The target was a DUF1871 domain-containing protein from Bdellovibrio.

Target sequence: MSDQTGYKEVLENLRRYLQHWDPVGVIPNLIKDGHAPSEYDSYAGPLYTLLASGASEEKVEEHLKQCLKYMGLHYVEKRDRAMAKSLHTYFKNSGF

Starting nanobody (VHH) binder, numbered sequentially along the chain: EVQLVESGGGLVQAGGSLRLSCVASGITISDYAFAWYRQPPGNERDWVATISIKKTYYADSVKGRFTVSRDNAKNTLYLQMNSLEPEDTATYYCWDRYNDIWGQGTLVTVSS

Here is the predicted structure of the unmutated complex.
């Protein structure tokens, strides 16, 4: 188990993945206007908890589908399945 | 095939209002996020607004003056533009983020 520094690094990287994912499509524009790219920050903790529980790639995909539903958006298999795979691979390789 | 057709542009005096429409076909607008962009003459496209099912987002330059909405029965997006300024002069486009489809645009000219 890595220390609290390792946890903070993983959580920050999950925030970056979520910002890149940006299913609403607003992060670059908010940054251009001088706003913090915090739109998806509240999703990072639950995602960490899921990944730390040993969730399969399929469970991560189901979780993203629920996040999209909560945002009021449609699941896009090609984009969102790829994000689920990226998150799962990242966490598996992170040593947690 | 997804298609987006903008309309409602025209010439208006500063301080005036216009409502732009974007009629969608081949996609159900209630299921996706859409955006309005504008391209001033001789400049790059600038973001104006984004509408998802639950939330709307606006560029700071239009916040309080522009309102984006949708009419699911007509499969149509709207951009209500109030208190127009000469700097709002541009060709306005609607954009389907998921399919990367743009409309052909509608020209808005705001005279001083």
């Amino acid at each position: 188990m890595s220390d609290q520094t390792g946890y903070k690094e993983v959580l920050e990287n999950l925030r970056r993945y979520l910002q890149h994912w940006d299913p609403v499509g607003v992060i670059p524009n908010l940054i251009k206007d001088g706003h913090a790219p915090s739109e998806y920050d509240s999703y990072a903790g639950p995602l960490y908890t899921l990944l730390a529980s040993g969730a399969s790639e399929e469970k991560v995909e189901e979780h993203l589908k629920q996040c999209l539903k909560y945002m009021g958006l449609h699941y896009v298999e090609k984009r969102d399945r790829a994000m689920a795979k990226s998150l799962h691979t990242y966490f598996k390789n992170s040593g947690f | 095939e997804v298609q987006l057709v903008e309309s409602g542009g025209g010439l208006v005096q500063a301080g005036g209002s216009l409502r732009l429409s974007c009629v969608a076909s081949g996609i159900t607008i209630s299921d996706y996020a859409f955006a309005w962009y504008r391209q001033p003459p001789g400049n790059e496209r600038d973001w104006v607004a984004t509408i998802s099912i639950k939330k709307t987002y606006y560029a700071d330059s239009v916040k309080g003056r522009f309102t984006v909405s949708r009419d699911n029965a007509k499969n149509t997006l709207y951009l209500q533009m109030n208190s127009l300024e000469p700097e709002d002069t541009a060709t306005y486009y609607c954009w389907d983020r998921y399919n990367d489809i743009w409309g052909q645009g509608t020209l808005v000219t705001v005279s001083s």

All structures and effects reported here came from computation rather than experiment.

## Mutant 1

The binder mutations were K55->R/R97->Y. K55, in CDR2, had formed a salt bridge with target E39. R97, in CDR3, had hydrogen-bonded to the backbone of target D22 and packed on G25, close to the like-charged R79. The predicted association with the target was disfavored relative to the starting design. The mutant could not be placed reliably on the target, and the effects of the two mutations could not be separated.

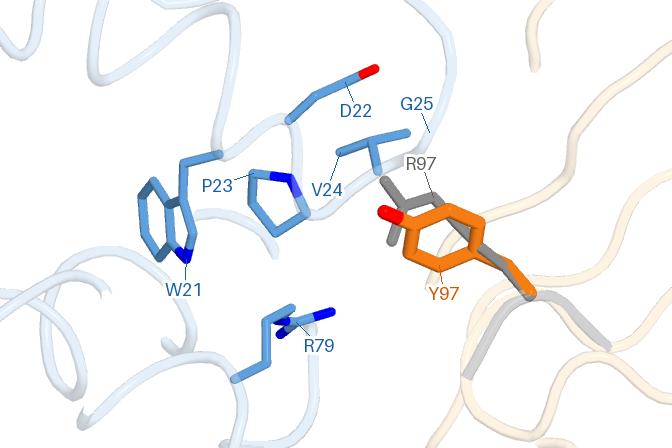
R97->Y laid onto the earlier design's pose near target D22, G25 and R79, with the old side chain gray, the new one orange and target residues blue. Here and below, any dashes link polar atoms that lie close in one sampled model; the text goes by what most predictions agree on, which may be fewer bonds.

## Mutant 2

R97->Y was made alone, replacing the binder arginine that met target D22 and G25. Compared with the starting design, it produced looser predicted binding. The pose was again uncertain. Any relief of repulsion from target R79 was evidently insufficient, perhaps because a large, rigid phenol could not reach the loop backbone as arginine had.

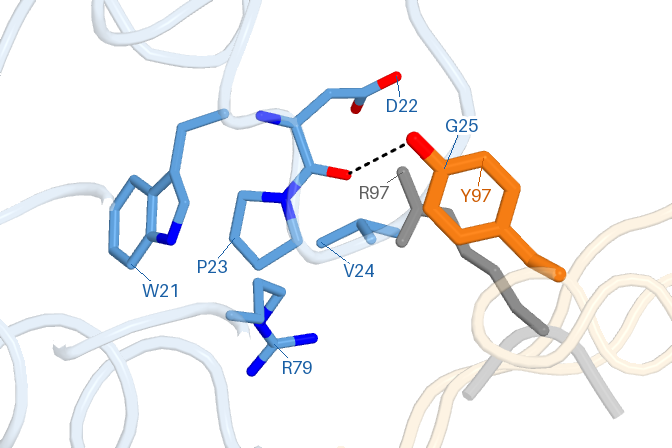
R97->Y beside target D22, G25 and R79.

## Mutant 3

S52->T added a methyl group to a CDR2 serine that only grazed target M71 and L73. The model indicated essentially unaltered binding. T52 packed on target L73, and binder K54 gained contact with target Y70, but these additions brought no clear advantage. The starting design was kept.

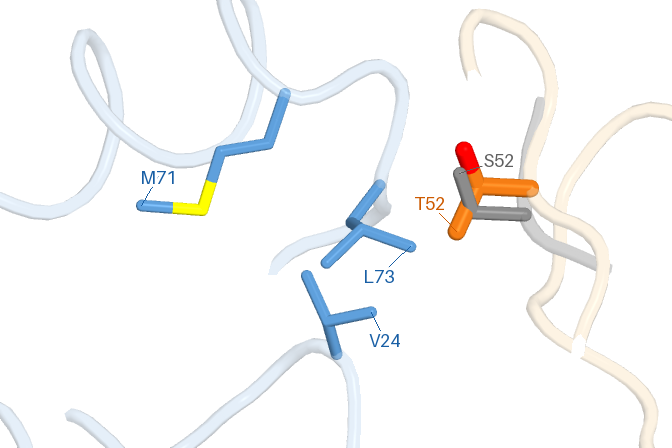
S52->T beside target V24, M71 and L73.

## Mutant 4

I53->A shortened the CDR2 side chain that rested on target G72. The resulting binder was predicted to bind much more tightly than the starting design and became the best design so far. A53 still packed on G72, while binder K54 lost its hydrogen bond to the backbone of target Y70. These contacts did not explain the gain, although a bulky, branched isoleucine may have hindered close approach to the target loop.

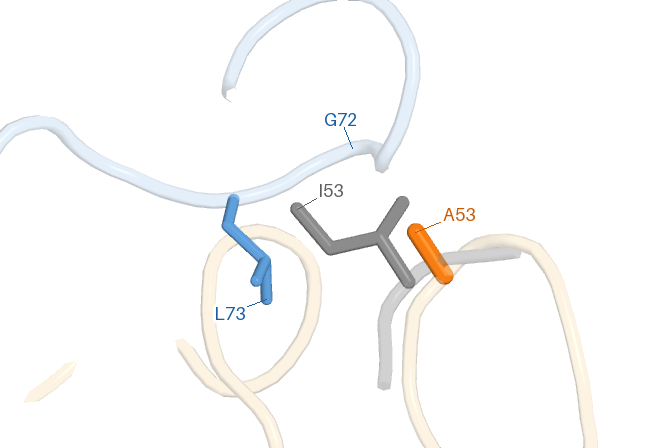
I53->A beside target G72 and L73.

## Mutant 5

Binder T50, in CDR2, packed on target V26. For the binder carrying T50->R, the predicted association was strongly disfavored relative to the best design so far. No dependable pose emerged. A long, charged side chain probably fitted poorly where a compact one had met a hydrophobic valine.

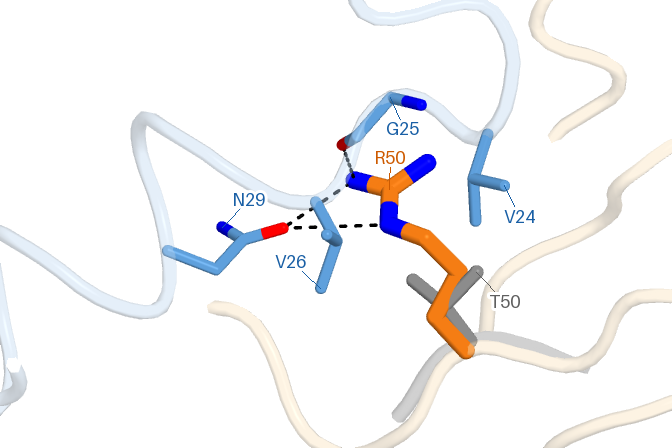
T50->R beside target V24, G25, V26 and N29.

## Mutant 6

Y57->L replaced a CDR2 tyrosine that packed on target V24, V26 and E39 and also hydrogen-bonded to E39. Compared with the best design so far, it produced much looser predicted binding. The complex could not be modelled with confidence. Leucine was hydrophobic but had neither the flat ring nor the hydroxyl, which suggested that hydrophobicity alone was insufficient here.

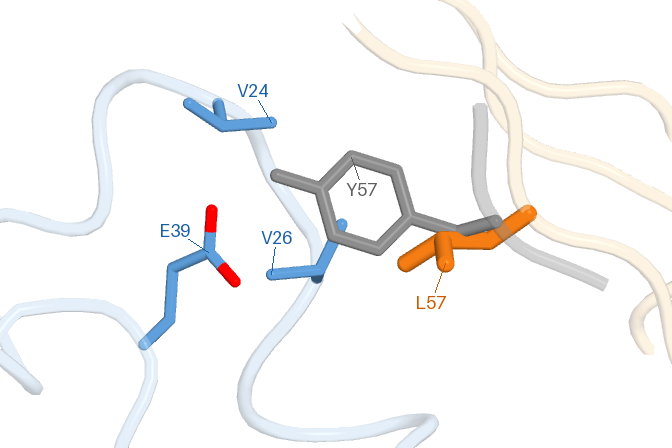
Y57->L beside target V24, V26 and E39.

## Mutant 7

T50->V exchanged a hydroxyl for a methyl group in the binder side chain facing target V26. Modelled binding was about unchanged, and the mutation was not retained. V50 made only light contact with target V24, G25, V26 and N29. In the binder framework, D46 gained a salt bridge with target K32, and W47 packed on and hydrogen-bonded to target D33. Tolerance of this similarly shaped residue suggested that size mattered more than the hydroxyl.

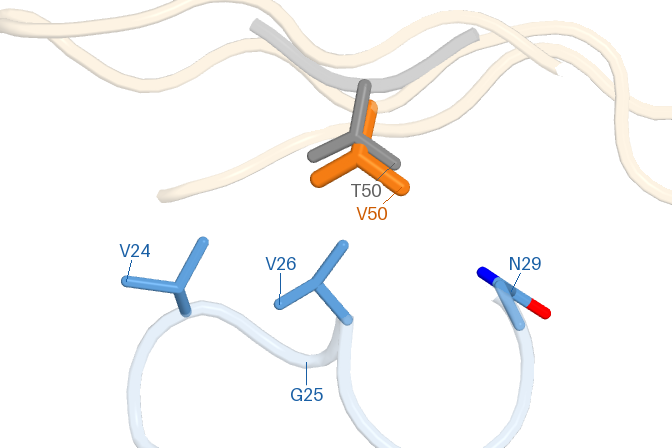
T50->V beside target V24, G25, V26 and N29.

## Mutant 8

R97->H replaced the CDR3 arginine that hydrogen-bonded to the backbone of target D22 and lay against G25. This binder was predicted to bind about as tightly as the best design so far, and R97 was kept. H97 preserved both interactions. Since histidine is mostly uncharged, a suitably placed hydrogen-bond donor appeared more important than positive charge.

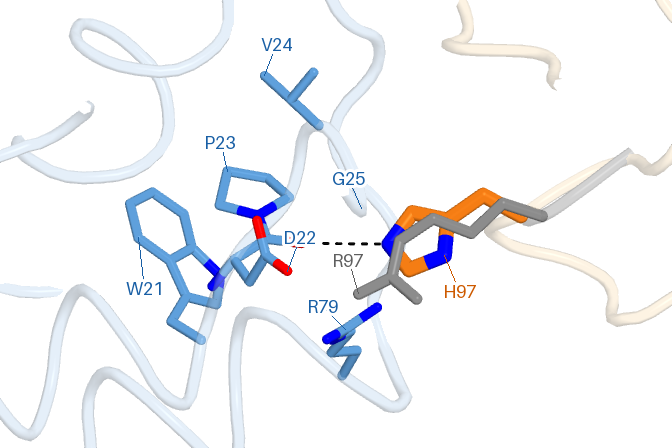
R97->H beside target D22, G25 and R79.

## Mutant 9

S30->V/T50->Y altered a CDR1 serine that brushed target G72 and the CDR2 threonine that packed on target V26. The predicted association was strongly disfavored relative to the best design so far. The mutant's placement was unreliable. Crowding by tyrosine would fit the earlier results at binder position 50, but a contribution from S30->V could not be excluded.

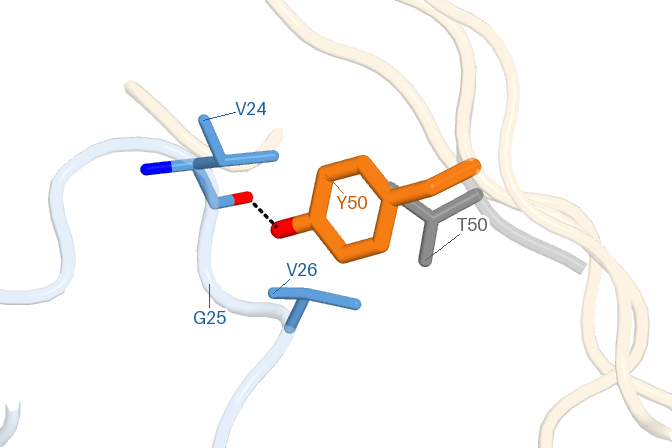
T50->Y beside target V24, G25 and V26.

## Mutant 10

S52->T was tested again, now next to A53, where the binder serine still made only slight contact with target M71 and L73. Compared with the best design so far, it produced much tighter predicted binding and was carried forward. T52 packed on target V24 and L73 and hydrogen-bonded to the backbone of M71. Binder W47 also gained packing on target L30, as did binder Y98 on target L73.

Threonine offered both a methyl group for the hydrophobic neighbors and a hydroxyl for the backbone. Because the same mutation had been neutral beside I53, the smaller neighbor probably allowed it to sit where both groups were useful.

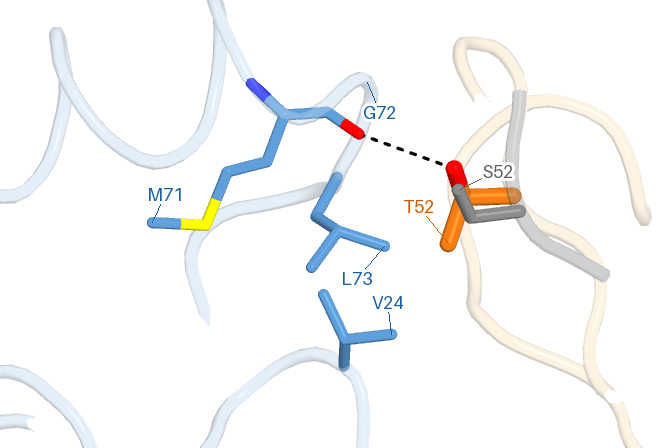
S52->T beside target V24, M71, G72 and L73.

## Mutant 11

T52->S/K54->Y changed two CDR2 residues. T52 had engaged target V24, L73 and the M71 backbone, and K54 had packed on target Y70, M71 and G72. The model indicated severely impaired binding. S52 lost the hydrogen bond and merely grazed M71 and L73, whereas Y54 touched the same residues as the lysine. Reversal of the preceding gain was a plausible cause, although the two mutations were not separated.

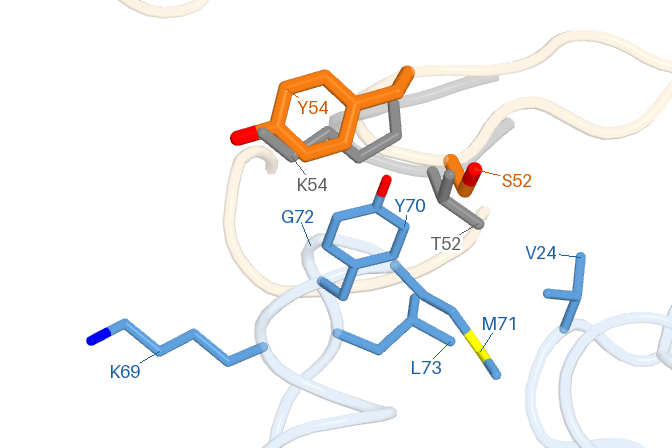
T52->S/K54->Y beside target V24, Y70, M71, G72 and L73.

## Mutant 12

Y57->N put a small amide in place of the binder ring that spanned target V24, V26 and E39. The resulting binder was predicted to bind far more loosely than the best design so far. No reliable pose was found. Asparagine could donate hydrogen bonds but was probably too short and polar to cover the valines and reach E39.

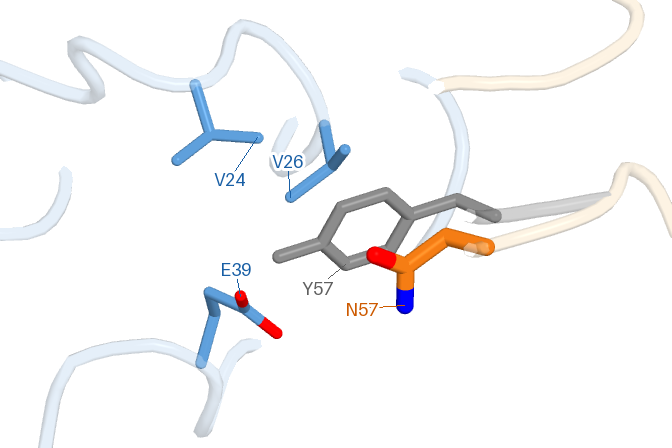
Y57->N beside target V24, V26 and E39.

## Mutant 13

Binder A59, in CDR2, lay in marginal contact with target D33. With A59->R, the predicted association was on par with the best design so far, and the mutation was set aside. R59 remained just as marginal and formed no salt bridge. A nearby opposite charge apparently offered little unless the side chains actually paired.

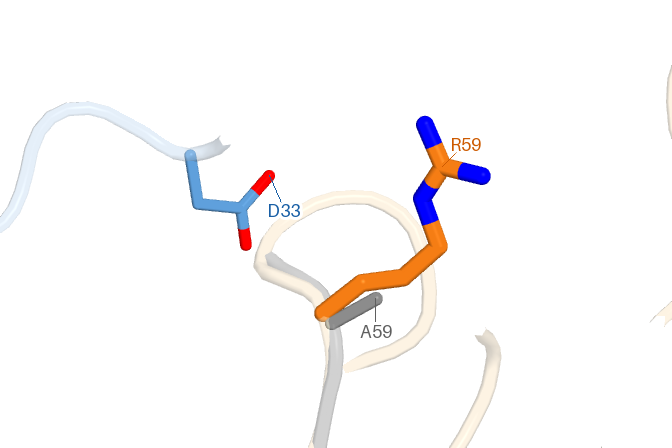
A59->R beside target D33.

## Mutant 14

Y32->W enlarged the CDR1 aromatic residue that packed on target H74. Compared with the best design so far, it produced roughly equivalent predicted binding and was not adopted. W32 reached target V76 as well as H74, and binder D31 exchanged its backbone-to-backbone hydrogen bond with H74 for a different hydrogen bond to that residue. Binder K54 lost its packing on target Y70, and binder Y98 its packing on target L73, so gains and losses may have cancelled.

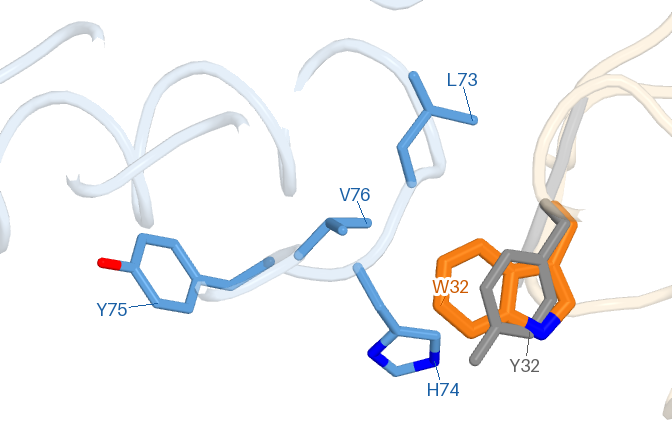
Y32->W beside target L73, H74 and V76.

## Mutant 15

Y32->F/A53->G removed the hydroxyl from the binder ring on target H74 and the methyl group that rested on target G72. The model indicated improved binding, and this mutant became the best design so far. F32 kept the packing on H74, and G53 formed a backbone-to-backbone hydrogen bond with G72. Binder D31 gained contact with target L73, while binder Y98 lost it and binder K54 no longer packed on target Y70 or M71.

Glycine may have let the two backbones approach more closely, in keeping with the earlier benefit of shortening this side chain. Neither mutation was tested alone, however, so the gain belonged to the pair.

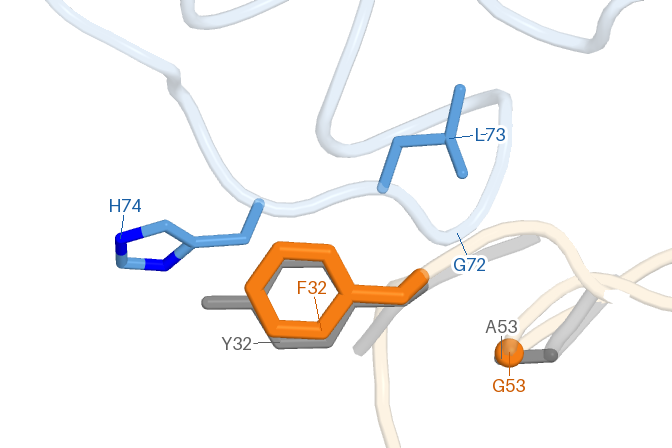
Y32->F/A53->G beside target G72, L73 and H74.

## Mutant 16

T52->S was made alone, at the binder threonine that packed on target V24 and L73 and hydrogen-bonded to the M71 backbone. This binder was predicted to bind more loosely than the best design so far. S52 retained only faint contact with those residues. Binder G53 lost its hydrogen bond to target G72, K54 its packing on G72, and D31 its packing on target L73. The threonine methyl group thus seemed to help seat the surrounding loops as well.

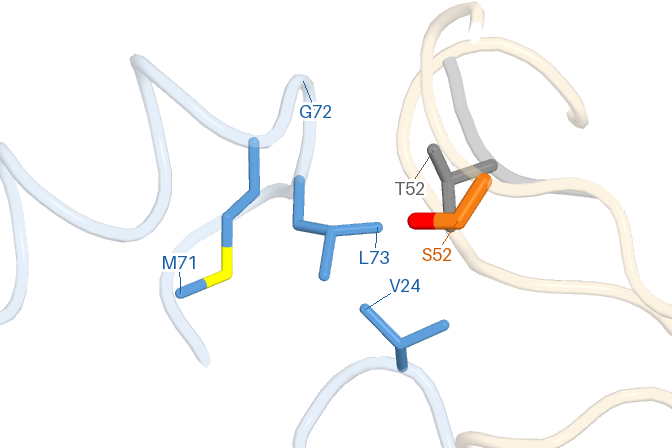
T52->S beside target V24, M71, G72 and L73.

## Mutant 17

Y57->N was repeated in the binder containing F32 and G53, where the tyrosine still packed on target V24, V26 and E39 and hydrogen-bonded to E39. The predicted association was strongly disfavored relative to the best design so far. Once more, the pose was uncertain. The changes elsewhere apparently could not compensate for losing the tyrosine.

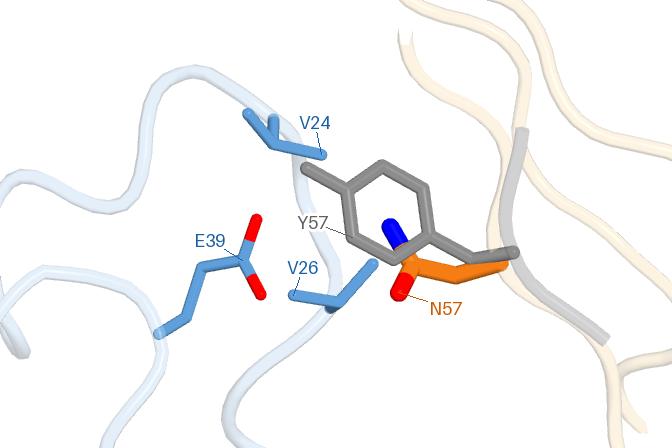
Y57->N beside target V24, V26 and E39.

## Mutant 18

K54->Y/R97->L replaced two basic binder residues. K54 had packed on target G72, while R97 had packed on target G25 and hydrogen-bonded to the backbone of D22 and P23. Compared with the best design so far, the pair produced looser predicted binding. Y54 and L97 kept the packing, but the hydrogen bonds from position 97 disappeared. Leucine's lack of a side-chain donor was a likely cause, though K54->Y may also have contributed.

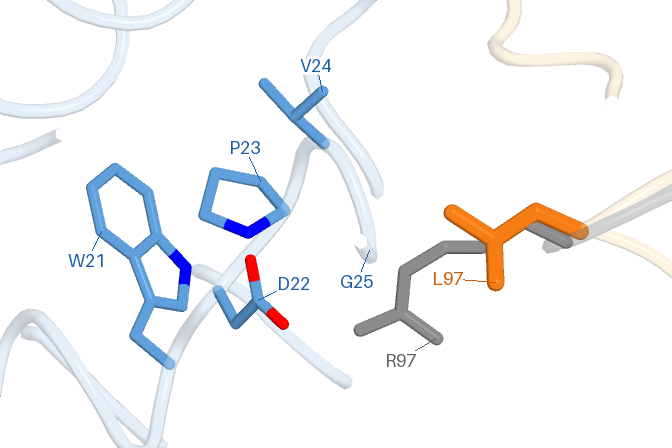
R97->L beside target D22, P23 and G25.

## Final design

The best design overall was mutant 15, which differed from the start by Y32->F/S52->T/I53->G. Its interface was modelled with confidence, and it was predicted to bind much more tightly than the starting design.

Final sequence: EVQLVESGGGLVQAGGSLRLSCVASGITISDFAFAWYRQPPGNERDWVATITGKKTYYADSVKGRFTVSRDNAKNTLYLQMNSLEPEDTATYYCWDRYNDIWGQGTLVTVSS

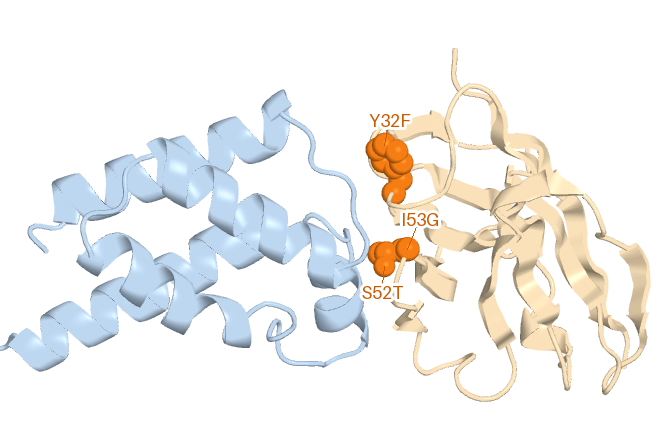
The whole final complex, with the target pale blue, the binder pale orange and side chains that differ from the start shown as orange spheres.

The predictions favored a close fit of CDR2 against target V24, V26 and the stretch from M71 to L73. Binder position 57 called for tyrosine, whose ring covered the valines and whose hydroxyl could reach target E39. Position 52 favored threonine over serine, combining hydrophobic packing with a backbone hydrogen bond, provided that position 53, facing target G72, was small. Position 50 suited a compact threonine or valine against target V26.

In the other binder loops, position 97 favored a donor able to reach the backbone at target D22, with arginine and histidine both serving. Position 32 accommodated aromatic rings of different sizes against target H74. The final interface also included binder positions that were never varied: D31 met target L73 and H74, A33 met target V24, and Y98 met target V76. In the framework, Y37 and W47 engaged target N29, W47 also touched target L30, D46 paired with target K32, and D60 contacted target H35 and the like-charged D33.

The predictions argued against long or bulky side chains at binder positions 50 and 53, against leucine or asparagine at 57, and against tyrosine and possibly leucine at 97. Extra charge at 59 or a larger ring at 32 brought no predicted benefit. What they favored most was keeping Y57 and pairing T52 with alanine or glycine at position 53.